An isoleucine on a beta strand, flanked by a proline-rich loop and a pair of polar residues, is the landmark of this binding site. It belongs to a polymerase nucleotidyl transferase domain-containing protein, and the binder is a 116-residue nanobody. All structures and binding effects described here are computed, and none has been measured.

Target sequence, possibly a single domain of the protein: MGEQASHLLFETNSDICLNVSSNHFVATLPPPPQGDLYQCAIFLHEELNKAQVPYYFCGGFACINVGMTARTTSDIDIAVPNHHGYNTLLGILSQPPFIQDSTGTLPKDSYYFYVESKDNFVEVDGIIAGFMAFPSIDDATIVQVGKPPGMQLNFLEPAGLLRLKLSGWANQTRRTGPKRAGDMSDITSIRDLLISNEVKMDLKGLKSDMANGLRDWVREFKDLQKWQMLDKNFKG

Starting nanobody: EVQLVESGGGLVQAGGSLRLFCAASGFLSSDSYGAWLRQAPGKRREWVALINPGGNTQYADSVKDRFTISRDNAKNTVSLQMNSLKPEDTAIYFCARFKIKKKVLWGQGTQVTVSS

Predicted complex (target, then binder):
């Protein structure tokens, strides 16, 4: 099962994620500014490797890159192993070239990476791996994206991303808020990717929030039969 | 279009001090950041100091405790006091003004050369 996810990553490339048909998009529109996200991701990769802190990218950035979701994002979510790794990440984010913003309306600081060549800001959000629905570094299946001689970035594999999105779907505030459309796109895209590659998941054994999210999804969209293609013993 | 003009650069001996000034030719909202960046020969431009709208500051480790960024909203200026200068501080210094997620305004740069 993890081997098929690694095979899926090998067969997907960034062109698939960026080249949508003209039936649903204006063909003259430029692609999203995905280059700025990669510049930020490369910097984070280099700094965390120097500090010997393992990581994986997740969230919307990962869903686009390894889940083939046809949408855009302006944020990078990055998971690190523990409180020590998290404090190391915050140390990186609290220094230039990152910009620490304490003036927002959120209860915590926001961190931005400025990409000069694109004149754009990338928001970075740190997560402790192994907390809540996020797998620990040791339990996570990591897929690498990038081409030699260049750097290879570490992403959580598609089935893992799907579990995270299902956990988020259990949260009614998130499900009914501004994240709804992106989460719907991610869940649908990743599920269908796994189905089309005949990958199976243990849906019956999902943890509490992931199971609740899947139940709520099936209840809303009435698509149990599609999910049974991933786990034929799953009953809803 | 608002333009930024740096001044105060020049040649100085190691251990010396310089003060850079950045003036804006027009209105900048009070909720803007000020920043100084530098580019040494053969290196990428790097952020050296930032000051947010409320006056809070961030510094690169290499200049912390030696450099001080400040702002004067009434004069629409941002300045950089550079003390205990080292040859490694030799660079073109650029002023920047911006709001988060908006276009960054850049100055033309001013040369600082620190002789050993």
């Amino acid at each position: 099962m993890g081997e098929q996810a690694s095979h899926l990553l090998f067969e997907t490339n960034s062109d698939i994620c960026l080249n949508v048909s003209s039936n649903h998009f204006v063909a003259t529109l430029p692609p999203p500014p995905q280059g700025d996200l990669y510049q930020c991701a490369i910097f984070l990769h280099e700094e965390l490797n120097k500090a010997q802190v393992p990581y994986y990218f997740c969230g919307g950035f990962a869903c686009i890159n390894v889940g083939m979701t046809a949408r855009t994002t302006s944020d990078i979510d990055i998971a690190v192993p523990n409180h020590h790794g998290y404090n190391t990440l915050l140390g990186i984010l609290s220094q230039p070239p990152f910009i620490q913003d304490s003036t927002g309306t959120l209860p915590k600081d926001s961190y931005y990476f400025y990409v000069e060549s694109k004149d754009n800001f990338v928001e970075v959000d740190g997560i402790i791996a192994g907390f809540m629905a996020f797998p620990s570094i040791d339990d996570a299946t990591i897929v690498q994206v990038g081409k030699p001689p260049g750097m290879q970035l570490n992403f959580l594999e598609p089935a893992g991303l799907l579990r995270l999105k299902l956990s988020g779907w259990a949260n009614q505030t998130r499900r009914t808020g501004p994240k709804r459309a992106g989460d719907m796109s991610d869940i649908t895209s990743i599920r269908d990717l796994l189905i089309s590659n005949e990958v199976k998941m243990d849906l019956k054994g999902l943890k509490s929030d992931m199971a609740n999210g899947l139940r709520d999804w099936v209840r809303e969209f009435k698509d149990l039969q599609k999910w049974q293609m991933l786990d034929k013993n799953f009953k809803g | 279009e608002v333009q930024l003009v740096e001044s105060g650069g020049g040649l100085v001996q190691a251990g010396g001090s310089l003060r850079l000034f950045c003036a804006a030719s027009g209105f900048l909202s009070s909720d803007s950041y000020g920043a100084w960046l530098r580019q040494a020969p053969g290196k990428r431009r790097e952020w050296v100091a930032l000051i947010n709208p409320g006056g809070n500051t961030q510094y690169a480790d290499s200049v912390k405790d030696r450099f001080t960024i400040s702002r004067d909203n009434a004069k629409n200026t941002v300045s950089l006091q550079m003390n205990s200068l080292k040859p490694e501080d030799t660079a073109i210094y650029f002023c920047a003004r911006f709001k988060i997620k908006k276009k960054v305004l850049w100055g033309q740069g001013t040369q600082v050369t620190v002789s050993s």

Residues are numbered sequentially along each chain, without an antibody numbering scheme. The isoleucine is the target's Ile99, and in the starting model the nanobody's Tyr33, Leu50 and Phe98 gather around it. The nanobody's CDR3 loop also covers the target's Tyr112, Tyr114 and Phe121, while its framework residue Arg45 forms a salt bridge with the target's Glu116. Each variant carries one nanobody mutation and is compared with the current lead, initially the starting design.

Problem: What does Phe98Ser, in CDR3, do to the interface?

Solution: It is predicted to weaken binding. The nanobody's Phe98 rests against the target's Ile99 and Phe121, both hydrophobic. Serine is small and polar, so it probably leaves a gap where the ring was, although the variant's pose is too uncertain to confirm this. Phenylalanine stays.

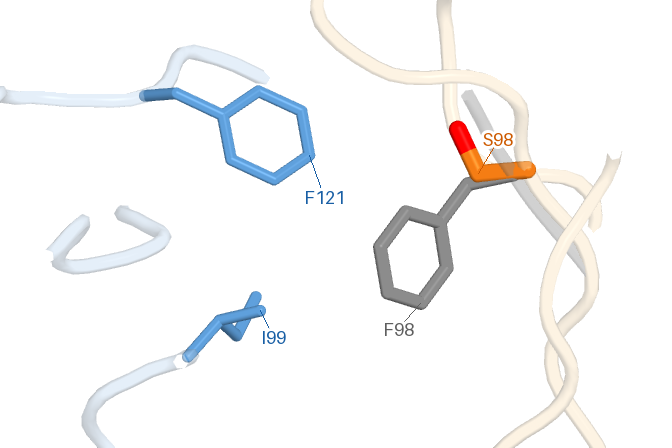
Phe98Ser laid onto the earlier design's pose near the target's Ile99 and Phe121, with the old side chain in gray, the new one in orange and target residues in blue. Dashes in these pictures mark polar contacts in a single prediction; only those that persist from model to model count as bonds in the text.

Problem: How does Ile100Met, also in CDR3, fare?

Solution: Predicted affinity is lower. The nanobody's Ile100 lies against the rings of the target's Tyr112 and Phe121. Methionine is hydrophobic too, but it is unbranched and more flexible, and the variant cannot be placed reliably. Hydrophobicity alone does not appear to be enough here, and the mutation is dropped.

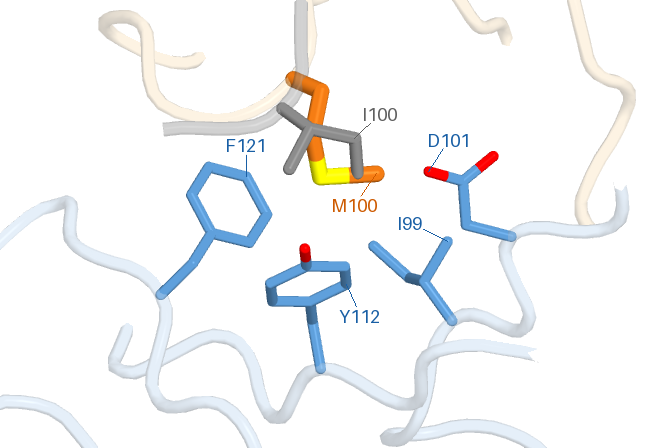
Ile100Met with the target's Ile99, Asp101, Tyr112 and Phe121.

Problem: What about Ile100Val at the same position?

Solution: This variant is also predicted to bind more weakly, and its pose is likewise uncertain. Valine keeps isoleucine's branch but is one carbon shorter, so it may not reach as well to the target's Tyr112 and Phe121. Together with the methionine result, this suggests that both length and shape matter. The current lead keeps Ile100.

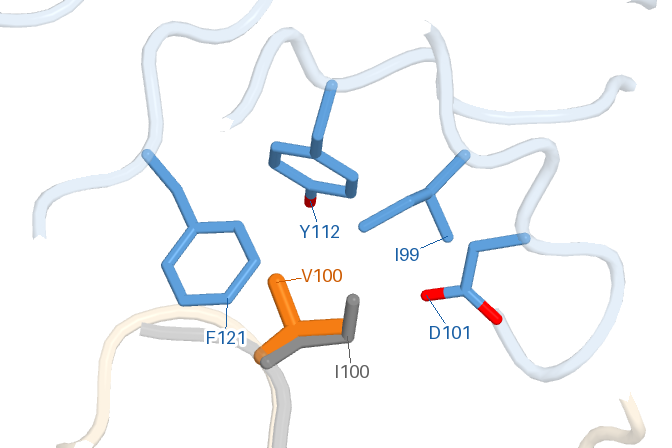
Ile100Val with the target's Ile99, Asp101, Tyr112 and Phe121.

Problem: Back in the nanobody's position 98, what is the effect of Phe98Tyr?

Solution: Predicted affinity decreases. Tyrosine keeps the ring that meets the target's Ile99 and Phe121, but adds a hydroxyl that needs room and a hydrogen-bonding partner. No dependable pose shows where that group goes. Since serine also loses out, the likely preference is for a large, fully nonpolar side chain, and Phe98 remains.

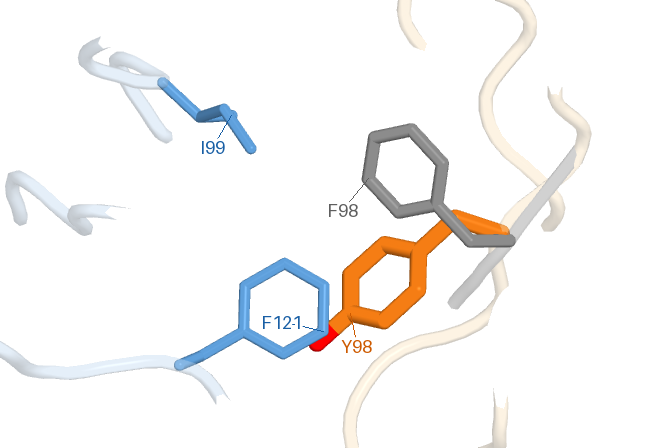
Phe98Tyr laid onto the earlier design's pose, with the target's Ile99 and Phe121.

Problem: How does the design respond to Lys101Asn in CDR3?

Solution: The mutation is predicted to weaken binding. The nanobody's Lys101 leans on the target's Tyr112, and lysine's long carbon chain is well suited to lying along an aromatic ring. Asparagine gives up both that reach and the positive charge. Without a trustworthy model of the variant, it is unclear which loss matters. Lysine is retained.

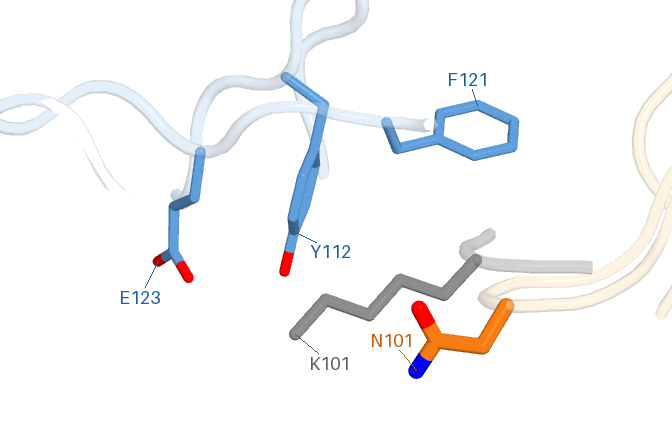
Lys101Asn laid onto the earlier design's pose, with the target's Tyr112, Phe121 and Glu123.

Problem: What happens with Tyr33Phe in CDR1?

Solution: It is predicted to strengthen binding. The nanobody's Tyr33 sits against the target's Ile99 and hydrogen bonds to the target's Asp101. Phenylalanine cannot make that bond, but its ring touches both residues. Nearby, the nanobody's Trp47 trades contact with the target's Pro96 for contact with Ile99.

A hydrogen bond has to repay the cost of stripping water from its partners, and this one may have been worth less than closer nonpolar packing around Ile99. The Phe33 variant becomes the current lead.

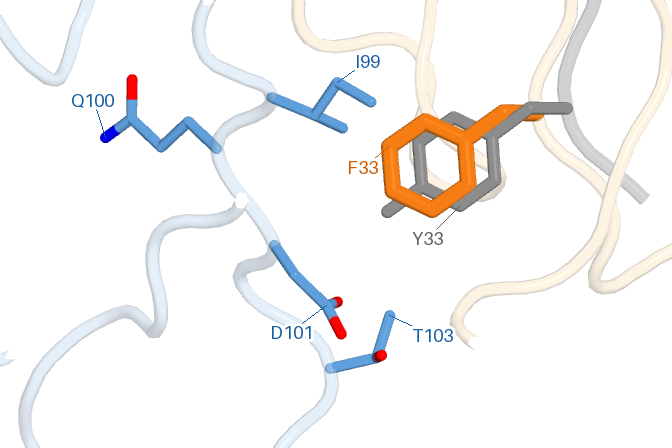
Tyr33Phe with the target's Ile99, Gln100, Asp101 and Thr103.

Problem: What does Gln58Leu do in CDR2?

Solution: Predicted affinity falls sharply. In the current lead, the nanobody's Gln58 hydrogen bonds to the target's backbone at Ser94, Phe98 and Gln100, and nestles against the target's Pro96, Ile99 and Gln100. Leucine is similar in bulk, but its side chain can neither donate nor accept a hydrogen bond. The variant has no convincing pose, plausibly because those backbone groups lose their partner. Gln58 stays.

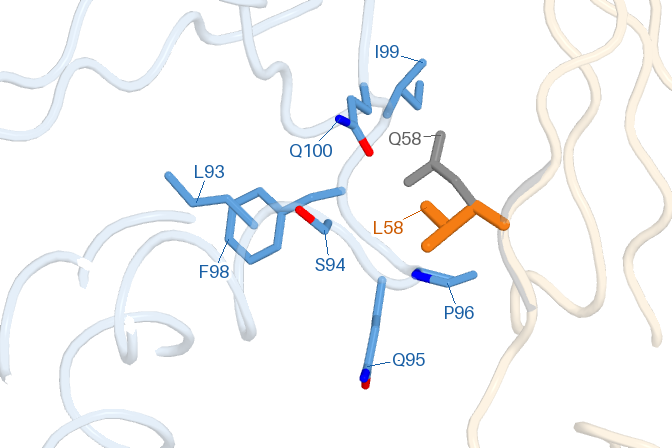
Gln58Leu laid onto the earlier design's pose, with the target's stretch from Leu93 to Gln100, including Ser94, Pro96 and Phe98.

Problem: How does Asn52Gln, elsewhere in CDR2, compare?

Solution: This variant is predicted to bind more tightly. The nanobody's Asn52 only grazes the target's Ser102. Glutamine carries the same amide on a chain one carbon longer, and it hydrogen bonds to the target's backbone at Gln100 and Ser102 while resting against Asp101 and Ser102. The extra reach seems to bring suitable chemistry within range. Gln52 joins Phe33 in the current lead.

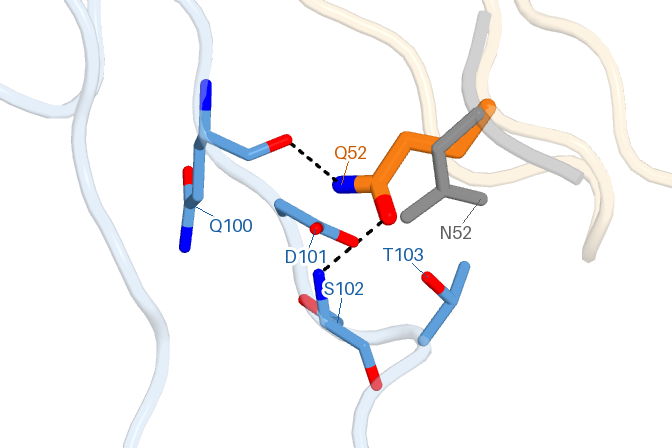
Asn52Gln with the target's Gln100, Asp101, Ser102 and Thr103.

Problem: What comes of Asn56Ile in the same loop?

Solution: Predicted affinity is essentially unchanged. The nanobody's Asn56 just brushes the target's Ser102, and isoleucine does the same. With so little contact, swapping a polar side chain for a hydrophobic one apparently gains and loses little. The current lead keeps asparagine.

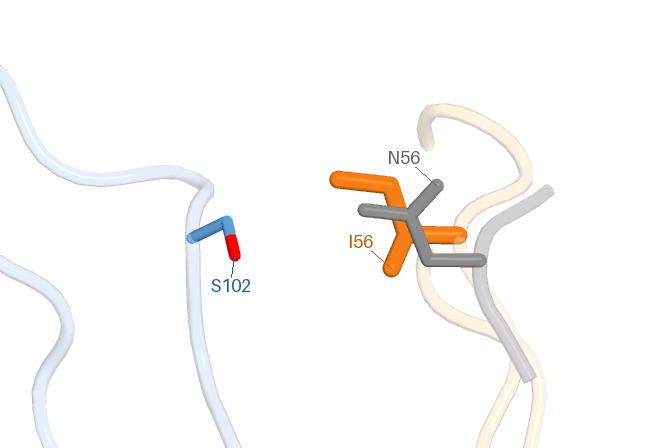
Asn56Ile with the target's Ser102.

Problem: What follows from Gln52Tyr in CDR2?

Solution: It is predicted to weaken binding greatly. The mutation removes the amide that bonds to the target's backbone at Gln100 and Ser102, and substitutes a bulky, rigid ring. The variant's placement is uncertain, so crowding and lost bonds are both possible causes. With asparagine apparently too short, this position seems to need glutamine's combination of length and polarity. Gln52 is kept.

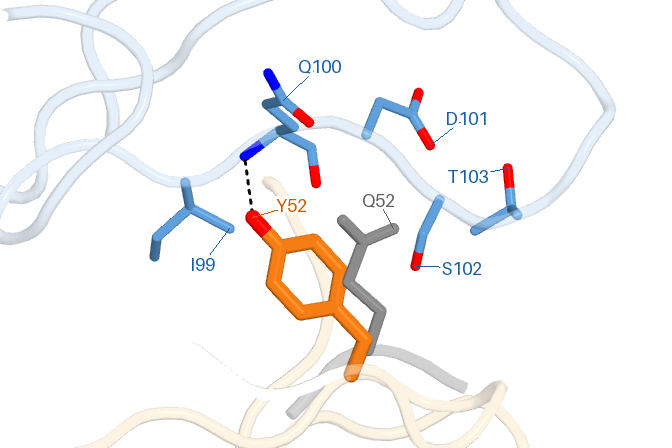
Gln52Tyr with the target's Ile99, Gln100, Asp101, Ser102 and Thr103.

Problem: How does Asn56Asp in CDR2 turn out?

Solution: Predicted affinity is much lower, and the complex cannot be modelled with confidence. The faint contact between the nanobody's Asn56 and the target's Ser102 does not explain so large an effect. Isoleucine is tolerated here and aspartate is nearly the same shape as asparagine, so the new negative charge is the likeliest cause. The mutation is not carried forward.

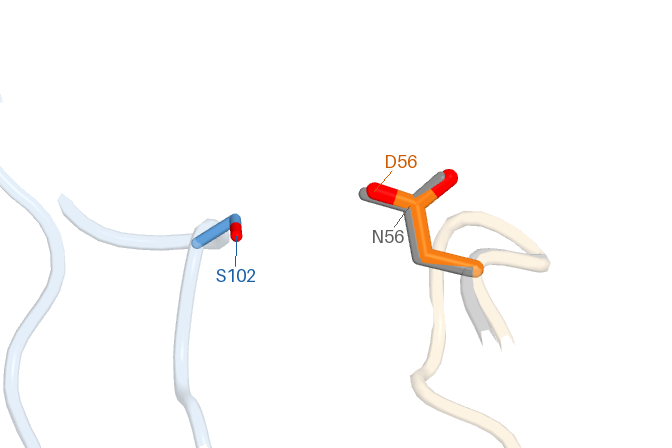
Asn56Asp laid onto the earlier design's pose, with the target's Ser102.

Problem: What is the effect of Leu50Ile in CDR2?

Solution: Predicted affinity increases. The nanobody's Leu50 touches the target's Pro96 and Ile99, whereas isoleucine touches only Ile99, so the contacts alone do not account for the gain. Isoleucine branches closer to the backbone, which may improve the fit or steady the nanobody's own strand. The current lead now carries Phe33, Ile50 and Gln52.

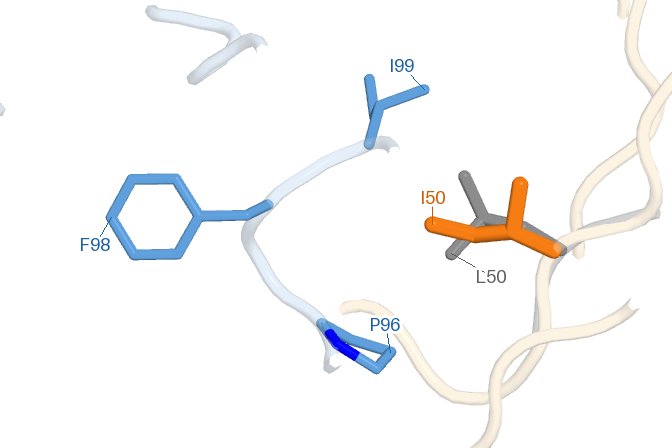
Leu50Ile with the target's Pro96, Phe98 and Ile99.

Problem: What does Gly54Asn do in CDR2?

Solution: It leaves predicted affinity about where it was. The nanobody's Gly54 has no consistent contact with the target. Asparagine hydrogen bonds to the target's Ser102 and meets its Thr103, and the nanobody's Asn56 also gains a bond to Ser102. These additions bring no clear benefit, perhaps because water serves equally well as a partner at the edge of the site. Glycine stays.

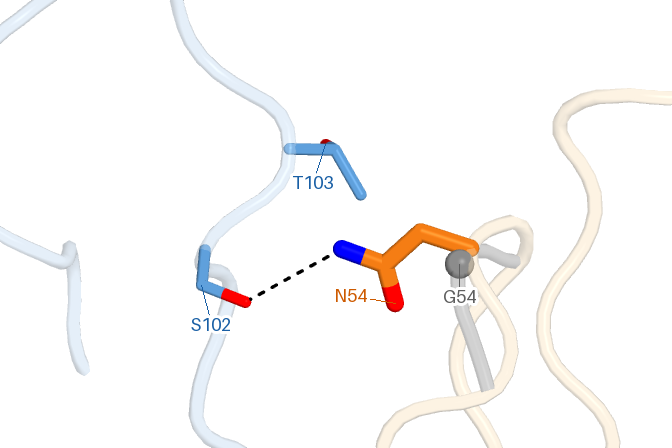
Gly54Asn with the target's Ser102 and Thr103.

Problem: How does Asn56Ile behave now that the nanobody carries Ile50?

Solution: Once again, predicted affinity hardly moves. Both side chains only skim the target's Ser102. Over in CDR3, the nanobody's Lys103 picks up a contact with the target's Asp119, with no evident payoff. Asn56 remains in place.

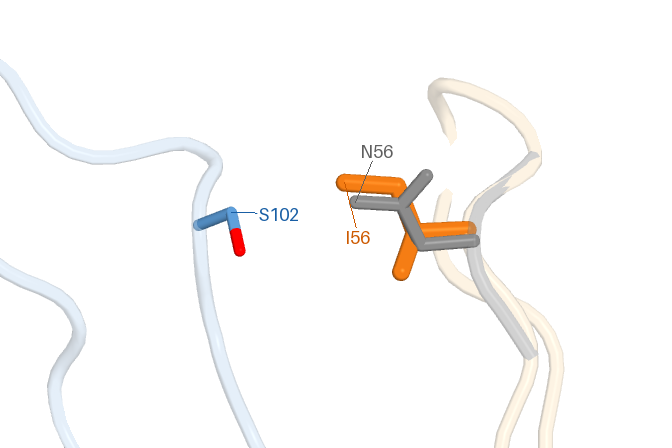
Asn56Ile with the target's Ser102.

The best design overall combines Tyr33Phe, Leu50Ile and Asn52Gln. It is predicted to bind far more tightly than the starting nanobody, although confidence in its modelled interface is only moderate.

Final nanobody: EVQLVESGGGLVQAGGSLRLFCAASGFLSSDSFGAWLRQAPGKRREWVAIIQPGGNTQYADSVKDRFTISRDNAKNTVSLQMNSLKPEDTAIYFCARFKIKKKVLWGQGTQVTVSS

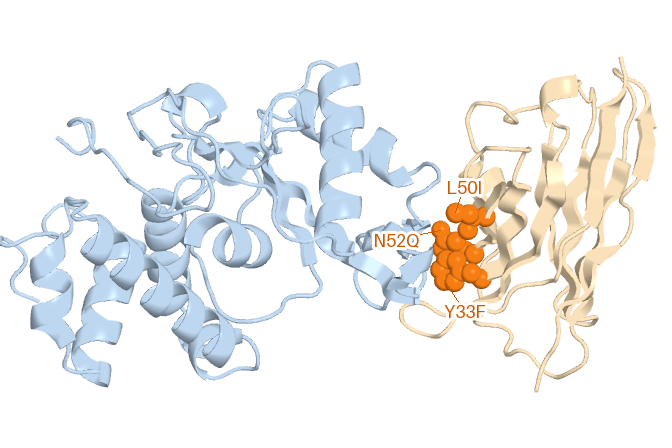
The whole final complex, with the target in pale blue, the nanobody in pale orange and the side chains that differ from the start as orange spheres.

For this target, the predictions favor a close-fitting nonpolar cover over Ile99, supplied by the nanobody's Phe33, Trp47, Ile50 and Phe98. They also favor the nanobody's Ile100 against the target's Tyr112 and Phe121, and lysine over asparagine at nanobody position 101, though that lysine has no steady contact in the final model. The nanobody's Val104 and Trp106 extend the packing over the target's Tyr114, and its Arg45 pairs with the target's Glu116, but these positions are untested.

Along the target's backbone from Ser94 to Ser102, the predictions favor amides with enough reach to form hydrogen bonds, namely glutamines at nanobody positions 52 and 58. Asparagine at 54 and isoleucine at 56 offer no clear advantage. The changes to avoid in the nanobody are hydroxyl-bearing side chains at 33 and 98, shorter or unbranched replacements at 100, and above all leucine at 58, tyrosine at 52 and aspartate at 56.